# Minibinder variants against a DUF2493 domain-containing protein

Target, a DUF2493 domain-containing protein from candidate division WWE3 bacterium RIFOXYD1_FULL_39_9: MAKIKIGIVGSRRRDEYRDYKKIKDAFDDIYEEDDWIVSGGCPEGGDRFAEDIAKNRGIPILIFYPNWNKYRKGAGFVRNTFIAEESDVLIACVAKDRKGGTEDTIKKFLRRGKKRGIQENKLYLV

Starting minibinder: MKYLIKEKYIPKNSGLKKDEIAEEFWKQIDKFEEEHKEGKLILKSNPVILFKDGSYLIQLKFIIQ

Modelled complex:
């Protein structure tokens, strides 16, 4: 069982080594032994970086794959709800224009914290 | 209201690739929904958990109303 679950999300437009480095630096500041990673299974951007970090560090990762068969084009948004609910902390690598699916996950994560009355709802924008 | 958890463990030498694990995941959801037709089934959590030894756990958490 994970001590803390650290969600890692990011725009697919933030897919360079410098973006990986920013995510990893934030992760390293937060990470403690027995923490796990949460990601969305996308092969690009923050989801890819999350899986790379997990693999390189030997950290268990919870992957929430979209259910394309059931939800079709809405599958990503449904999946984002699960990430937001599962994550205790969220590292979000956002696009400059603050658009895209990562923003949906951020909104849901912040809404969950407010609903639960959590004063420790920790969002890290990179 | 009833809470249900279903898990399927996949060992590291199963031969399944990432996309095959996703397909197995969807099969488990379909199977579980078919078995519980009596009420509205609400999926609460559905991770594929990858452990450091390369094994996977498919975990499905539902509420039946």
């Amino acid at each position: 069982m994970a001590k803390i679950k650290i969600g890692i999300v990011g725009s697919r437009r933030r897919d360079e080594y410098r973006d990986y480095k920013k995510i990893k630096d934030a992760f390293d500041d937060i990470y403690e032994e027995d923490d796990w990673i949460v990601s969305g299974g996308c092969p690009e951007g923050g989801d890819r970086f999350a899986e790379d970090i997990a693999k390189n560090r030997g950290i268990p990762i919870l992957i929430f794959y979209p259910n394309w068969n059931k939800y079709r084009k809405g599958a990503g948004f449904v999946r984002n709800t699960f990430i937001a609910e599962e994550s205790d902390v969220l590292i979000a690598c956002v696009a400059k224009d603050r658009k895209g699916g990562t923003e949906d996950t951020i909104k849901k994560f912040l809404r969950r914290g407010k609903k639960r009355g959590i004063q420790e709802n920790k969002l890290y924008l990179v | 209201m009833k809470y249900l958890i279903k898990e399927k463990y996949i060992p590291k030498n199963s031969g399944l690739k990432k996309d095959e694990i996703a397909e197995e995941f969807w099969k488990q959801i379909d199977k579980f929904e078919e078995e519980h037709k009596e009420g509205k089934l609400i999926l609460k959590s559905n991770p594929v958990i990858l452990f450091k030894d390369g094994s996977y756990l498919i975990q499905l958490k539902f509420i039946i109303q």

Every structure and binding outcome described here was computed, and none was measured experimentally.

## A22V+F51V

Following A22V+F51V, the binder was predicted to bind more tightly than the starting design. In helix 1, Val22 rested on target Tyr65, as alanine had. In strand 3, Phe51 had covered target Trp36 and Pro60, whereas valine only grazed Pro60. Binder Lys18 also left target Tyr65, and binder Leu43 and Asn46 left target Phe82. Val22 may have offered the tyrosine more nonpolar surface, but neither swap was tested alone. This candidate became the current lead.

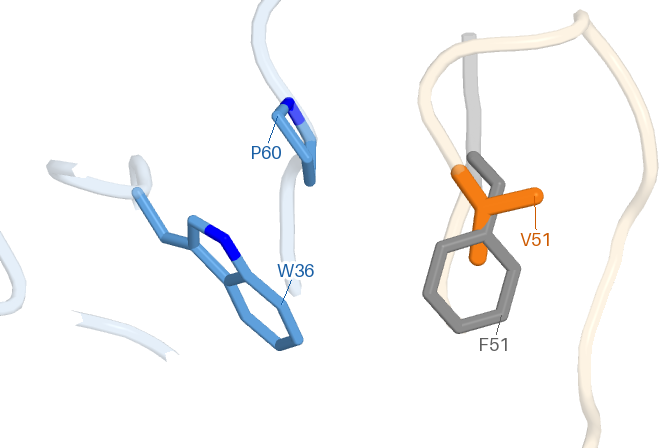
F51V beside target Trp36 and Pro60, with the old side chain gray, the new one orange and target residues blue. Dashes in these pictures mark polar contacts in a single prediction; the discussion ignores those that don't recur across predictions.

## I29L

Here is what I29L did to the binder: it raised predicted affinity. Both side chains at this helix 1 position only brushed target Asn67. In strand 2, however, binder Leu43 regained target Phe82, and binder Ser45 formed a hydrogen bond to target Glu86. Leucine may have helped indirectly, by changing how the helix sat against the binder's sheet. The swap was carried forward.

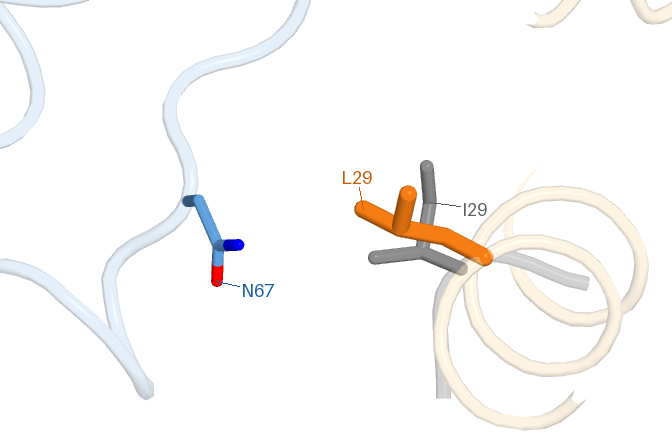
I29L beside target Asn67.

## K18L

When the binder took on K18L, its predicted engagement with the target was severely impaired. Lys18, in helix 1, had formed a salt bridge with target Glu51, which leucine cannot do. Losing that charge pair was a plausible cause, although the candidate could not be placed reliably on the target.

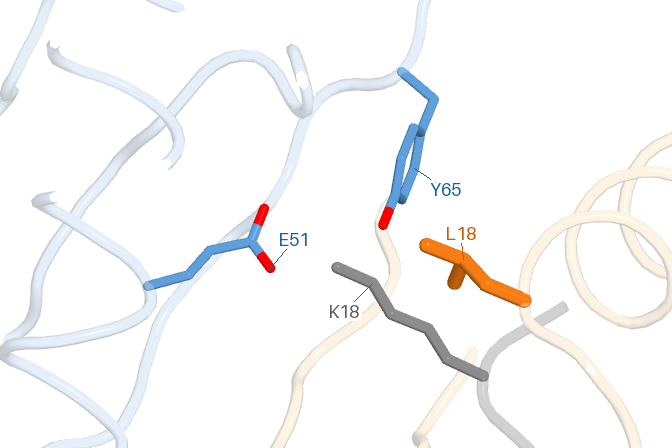
K18L with target Glu51 and Tyr65.

## I49L

The modelled grip of the I49L variant loosened sharply. Ile49, in strand 3, had lain against target Leu62, while leucine only skimmed target Ile61 and Leu62. Binder Leu43 and Ser45 also lost target Phe82 and Glu86. Isoleucine branches next to the backbone and suits strands, so its shape probably mattered beyond its hydrophobicity.

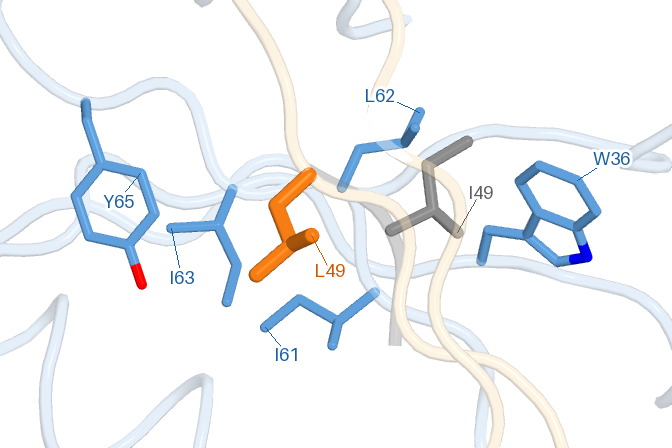
I49L among target Trp36, Ile61, Leu62, Ile63 and Tyr65.

## S45D

The S45D variant was one to drop, with far worse predicted binding. In strand 2, Ser45 had hydrogen-bonded to target Glu86, but aspartate found no lasting partner. Binder Glu33 lost its salt bridge to target Lys70, and binder Leu43 left target Phe82. Replacing a hydroxyl donor with a negative charge beside a glutamate likely turned attraction into repulsion.

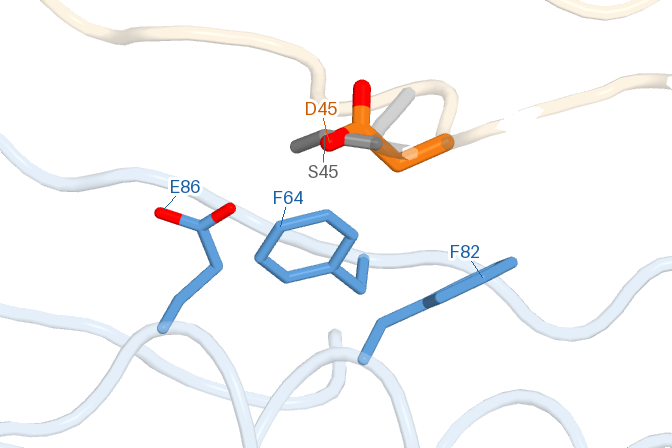
S45D near target Phe64, Phe82 and Glu86.

## L50K

As a variant of the current lead, L50K was predicted to be about equally effective. Leu50, in strand 3, had leaned on target Lys55 and Ile61. Lysine gave up that packing but kept the backbone hydrogen bond to Ile61, suggesting that strand pairing mattered more here than side-chain contact. The swap was not adopted.

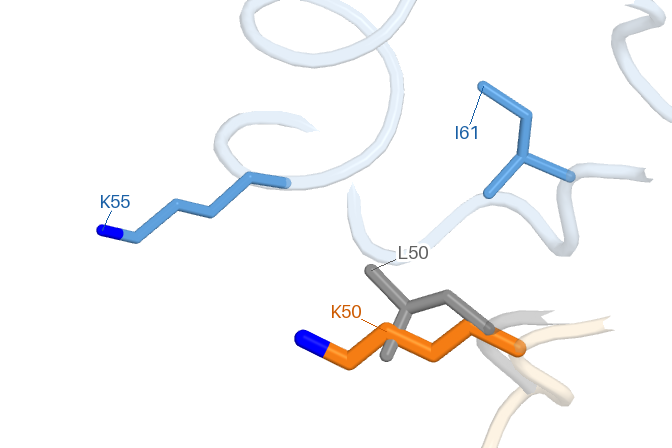
L50K beside target Lys55 and Ile61.

## E33Q

Following E33Q, the binder was expected to bind less tightly. Glu33, in helix 1, had made a salt bridge with target Lys70, whereas glutamine held no consistent contact with the target. Because the two side chains are nearly the same size, the missing charge was the likeliest explanation.

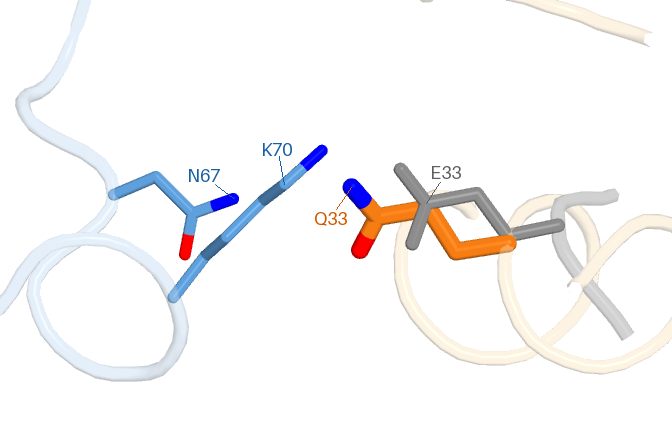
E33Q with target Asn67 and Lys70.

## P47Q+V51I

The effect of P47Q+V51I was a steep fall in computed affinity. Pro47, in the loop before strand 3, had nestled against target Leu62 and Phe64, while binder Val51 had hardly reached target Pro60. No dependable bound arrangement emerged. Exchanging a rigid, nonpolar ring for flexible glutamine looked the more disruptive change, but this candidate could not separate the two.

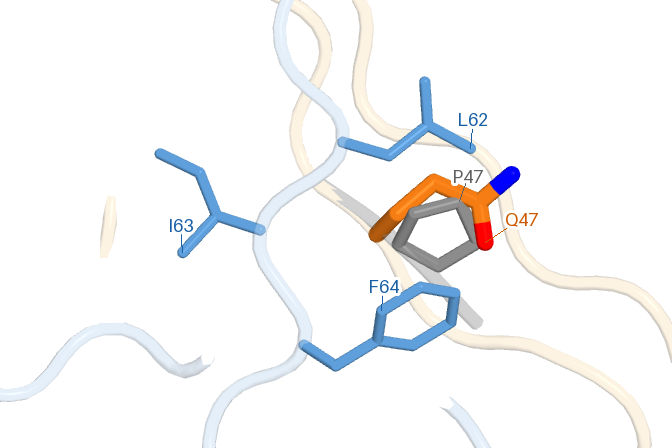
P47Q near target Leu62, Ile63 and Phe64.

## S45G+V48A

With S45G+V48A, the binder's modelled engagement was impaired. Gly45 lost the hydrogen bond to target Glu86 and only grazed Phe82. Val48, in strand 3, had paired its backbone with target Ile63 and touched Tyr65; alanine instead sat on target Leu62 and Phe64.

The binder had shifted: its Ile49 took over the former Val48 contacts, its Leu50 reached target Trp36, and its Leu43 and Pro47 lost their packing. This resembled a slip in strand register, which could not be assigned to either swap alone.

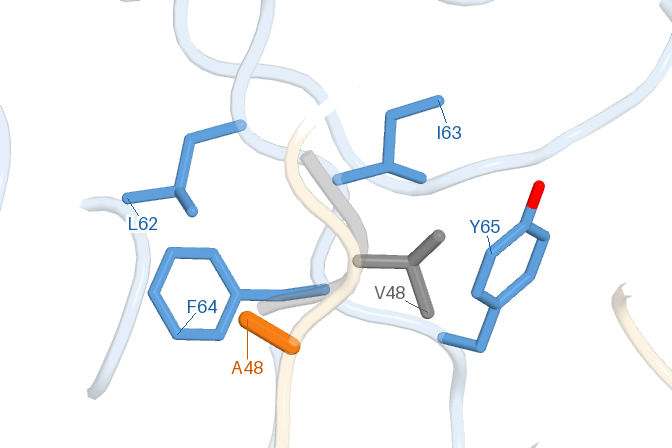
V48A alongside target Leu62, Ile63, Phe64 and Tyr65.

## K52R

The predicted grip of the K52R variant loosened greatly. Lys52, in the loop after strand 3, had lightly touched target Gly58 and Pro60. Arginine settled on target Trp36 and Pro60, and the binder moved. Its Asn46 gained target Phe82 and its Val48 gained packing on Leu62 and Ile63, but its Leu43, Ser45 and Pro47 lost Phe82, Glu86 and Leu62, respectively. Arginine's flat guanidinium group may have favored the tryptophan at the expense of the wider fit.

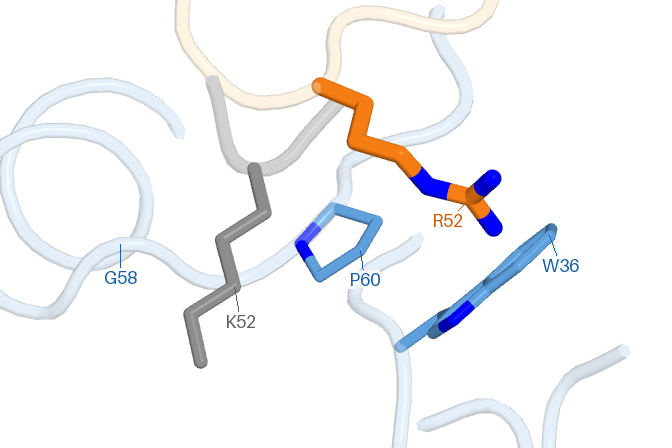
K52R with target Trp36, Gly58 and Pro60.

## K52E

The K52E variant brought no real gain or loss in predicted binding. Glutamate rested against target Gly58, where lysine had only brushed Gly58 and Pro60. Tolerance of the reversal suggested that this loop position did not need a positive charge. The current lead kept Lys52.

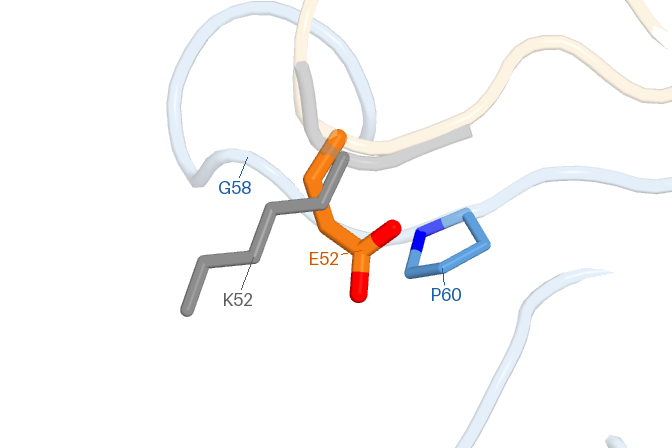
K52E beside target Gly58 and Pro60.

## K44E+N46H

Relative to the current lead, K44E+N46H was computed to be a far weaker binder. Lys44, in strand 2, had skimmed target Phe82 and Glu85; glutamate kept only the faint Phe82 contact. In the adjoining loop, His46 pressed on Phe82, where asparagine had merely grazed target Ile63, Phe64 and Phe82. Binder Leu43 and Ser45 lost their target partners. Repulsion from Glu85, competition for Phe82 or both could have been responsible.

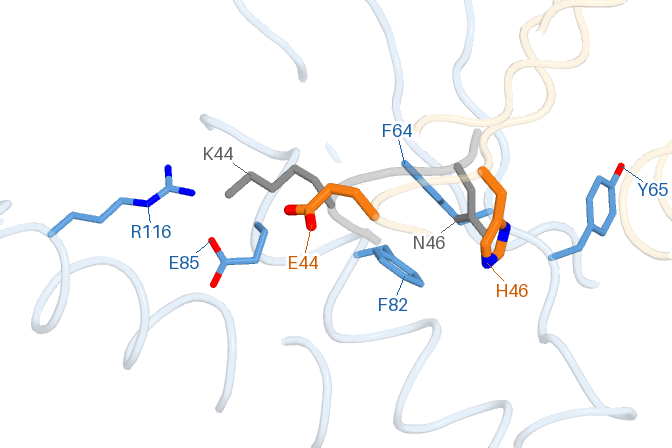
K44E+N46H among target Phe64, Tyr65, Phe82, Glu85 and Arg116.

## K52L

Following K52L, the binder was predicted to bind far less tightly. Its position on the target became uncertain, and lysine's slight contacts with target Gly58 and Pro60 did not explain so large a loss. This loop may prefer a polar side chain, although the arginine result indicated that polarity alone was not enough.

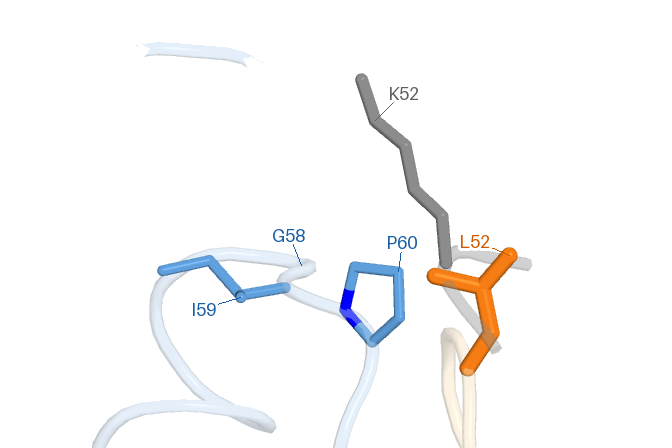
K52L near target Gly58, Ile59 and Pro60.

## P47S

What P47S did was lower predicted affinity sharply. The loop proline had fitted against target Leu62 and Phe64, and with serine no trustworthy complex was obtained. This single swap supported the inference from the glutamine-containing candidate: the position probably needed proline's nonpolar ring, its backbone restraint or both.

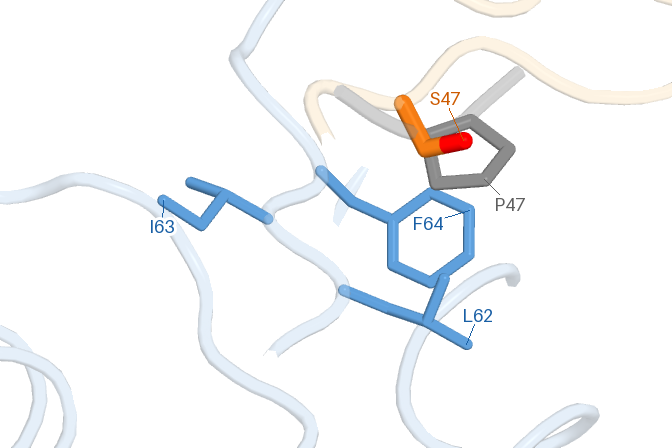
P47S with target Leu62, Ile63 and Phe64.

## L50V+K52V

Once the binder took on L50V+K52V, its expected engagement was badly impaired. Leu50 had contacted target Lys55 and paired with Ile61, while binder Lys52 had lain near target Gly58 and Pro60. The new placement was too uncertain to assign contacts. A nonpolar residue at position 52 echoed K52L, but Val50 could also have contributed.

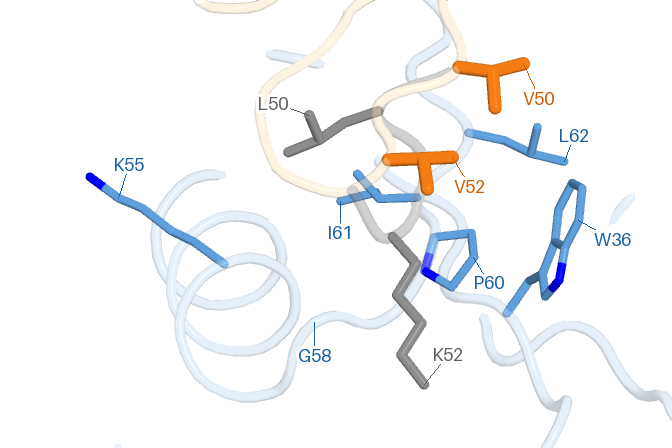
L50V+K52V among target Trp36, Lys55, Gly58, Pro60, Ile61 and Leu62.

## K44D

The computed grip of the K44D variant became much looser. Aspartate still brushed target Phe82 from strand 2 but lost lysine's faint contact with target Glu85, while binder Lys18 regained target Tyr65. These small changes did not account for the drop. Repulsion from target Glu85 and Glu86 would fit both candidates with an acid at position 44.

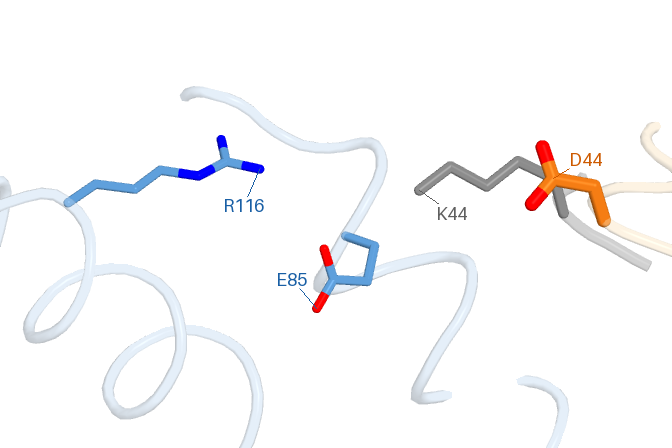
K44D near target Glu85 and Arg116.

## F25L

The F25L variant was a keeper, predicted to bind far better than the current lead. Neither phenylalanine nor leucine at this helix 1 position made a persistent contact with the target, so the contacts left the gain unexplained. The smaller side chain may have let the binder's helix and sheet settle into a more suitable shape. The swap was retained.

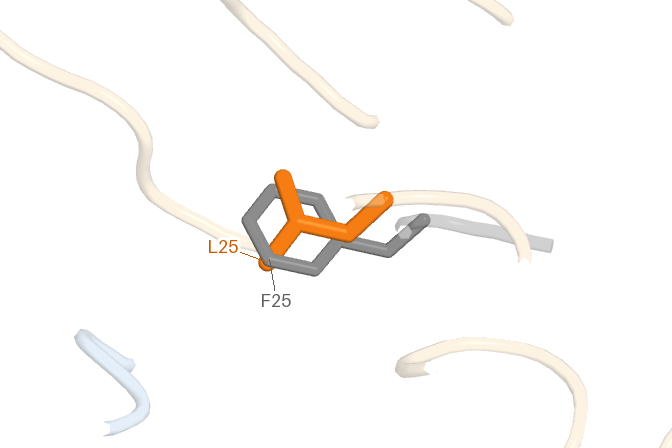
F25L, with no target residue close enough to be drawn.

## A22V+F25L+I29L+F51V

The best design overall carried A22V+F25L+I29L+F51V, and its predicted binding was far better than that of the starting design, with a confidently modelled interface.

Final sequence: MKYLIKEKYIPKNSGLKKDEIVEELWKQLDKFEEEHKEGKLILKSNPVILVKDGSYLIQLKFIIQ

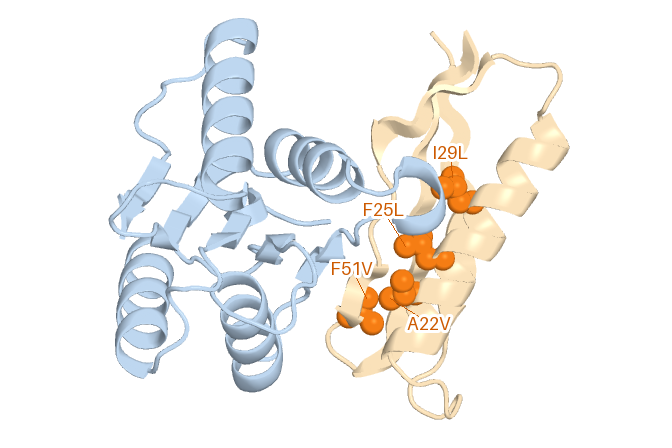
The final complex, with the target pale blue, the binder pale orange and side chains that differ from the start as orange spheres.

## What this target wants from a binder

The predictions favored a binder strand paired with the target's, through backbone hydrogen bonds from binder Val48 to target Ile63 and from binder Leu50 to target Ile61. Nonpolar packing surrounded this pairing. Binder Pro47 sat on target Leu62 and Phe64, and β-branched binder Ile49 on Leu62, while position 50 tolerated lysine. From helix 1, Lys18, Val22 and Trp26 covered target Tyr65, with the tryptophan extending to target Pro66 and Asn67.

Around that center, the favored designs matched the target's charges: positive Lys18 for target Glu51, negative Glu33 for target Lys70, and the Ser45 hydroxyl for target Glu86. Nearby, binder Leu43 lay on target Phe82. Leucines at binder positions 25 and 29 were preferred despite little or no target contact.

The predictions argued against acids at binder positions 44 and 45, removing either salt bridge, replacing Pro47, or putting leucine at 49. At position 52, they favored lysine or glutamate over arginine or leucine.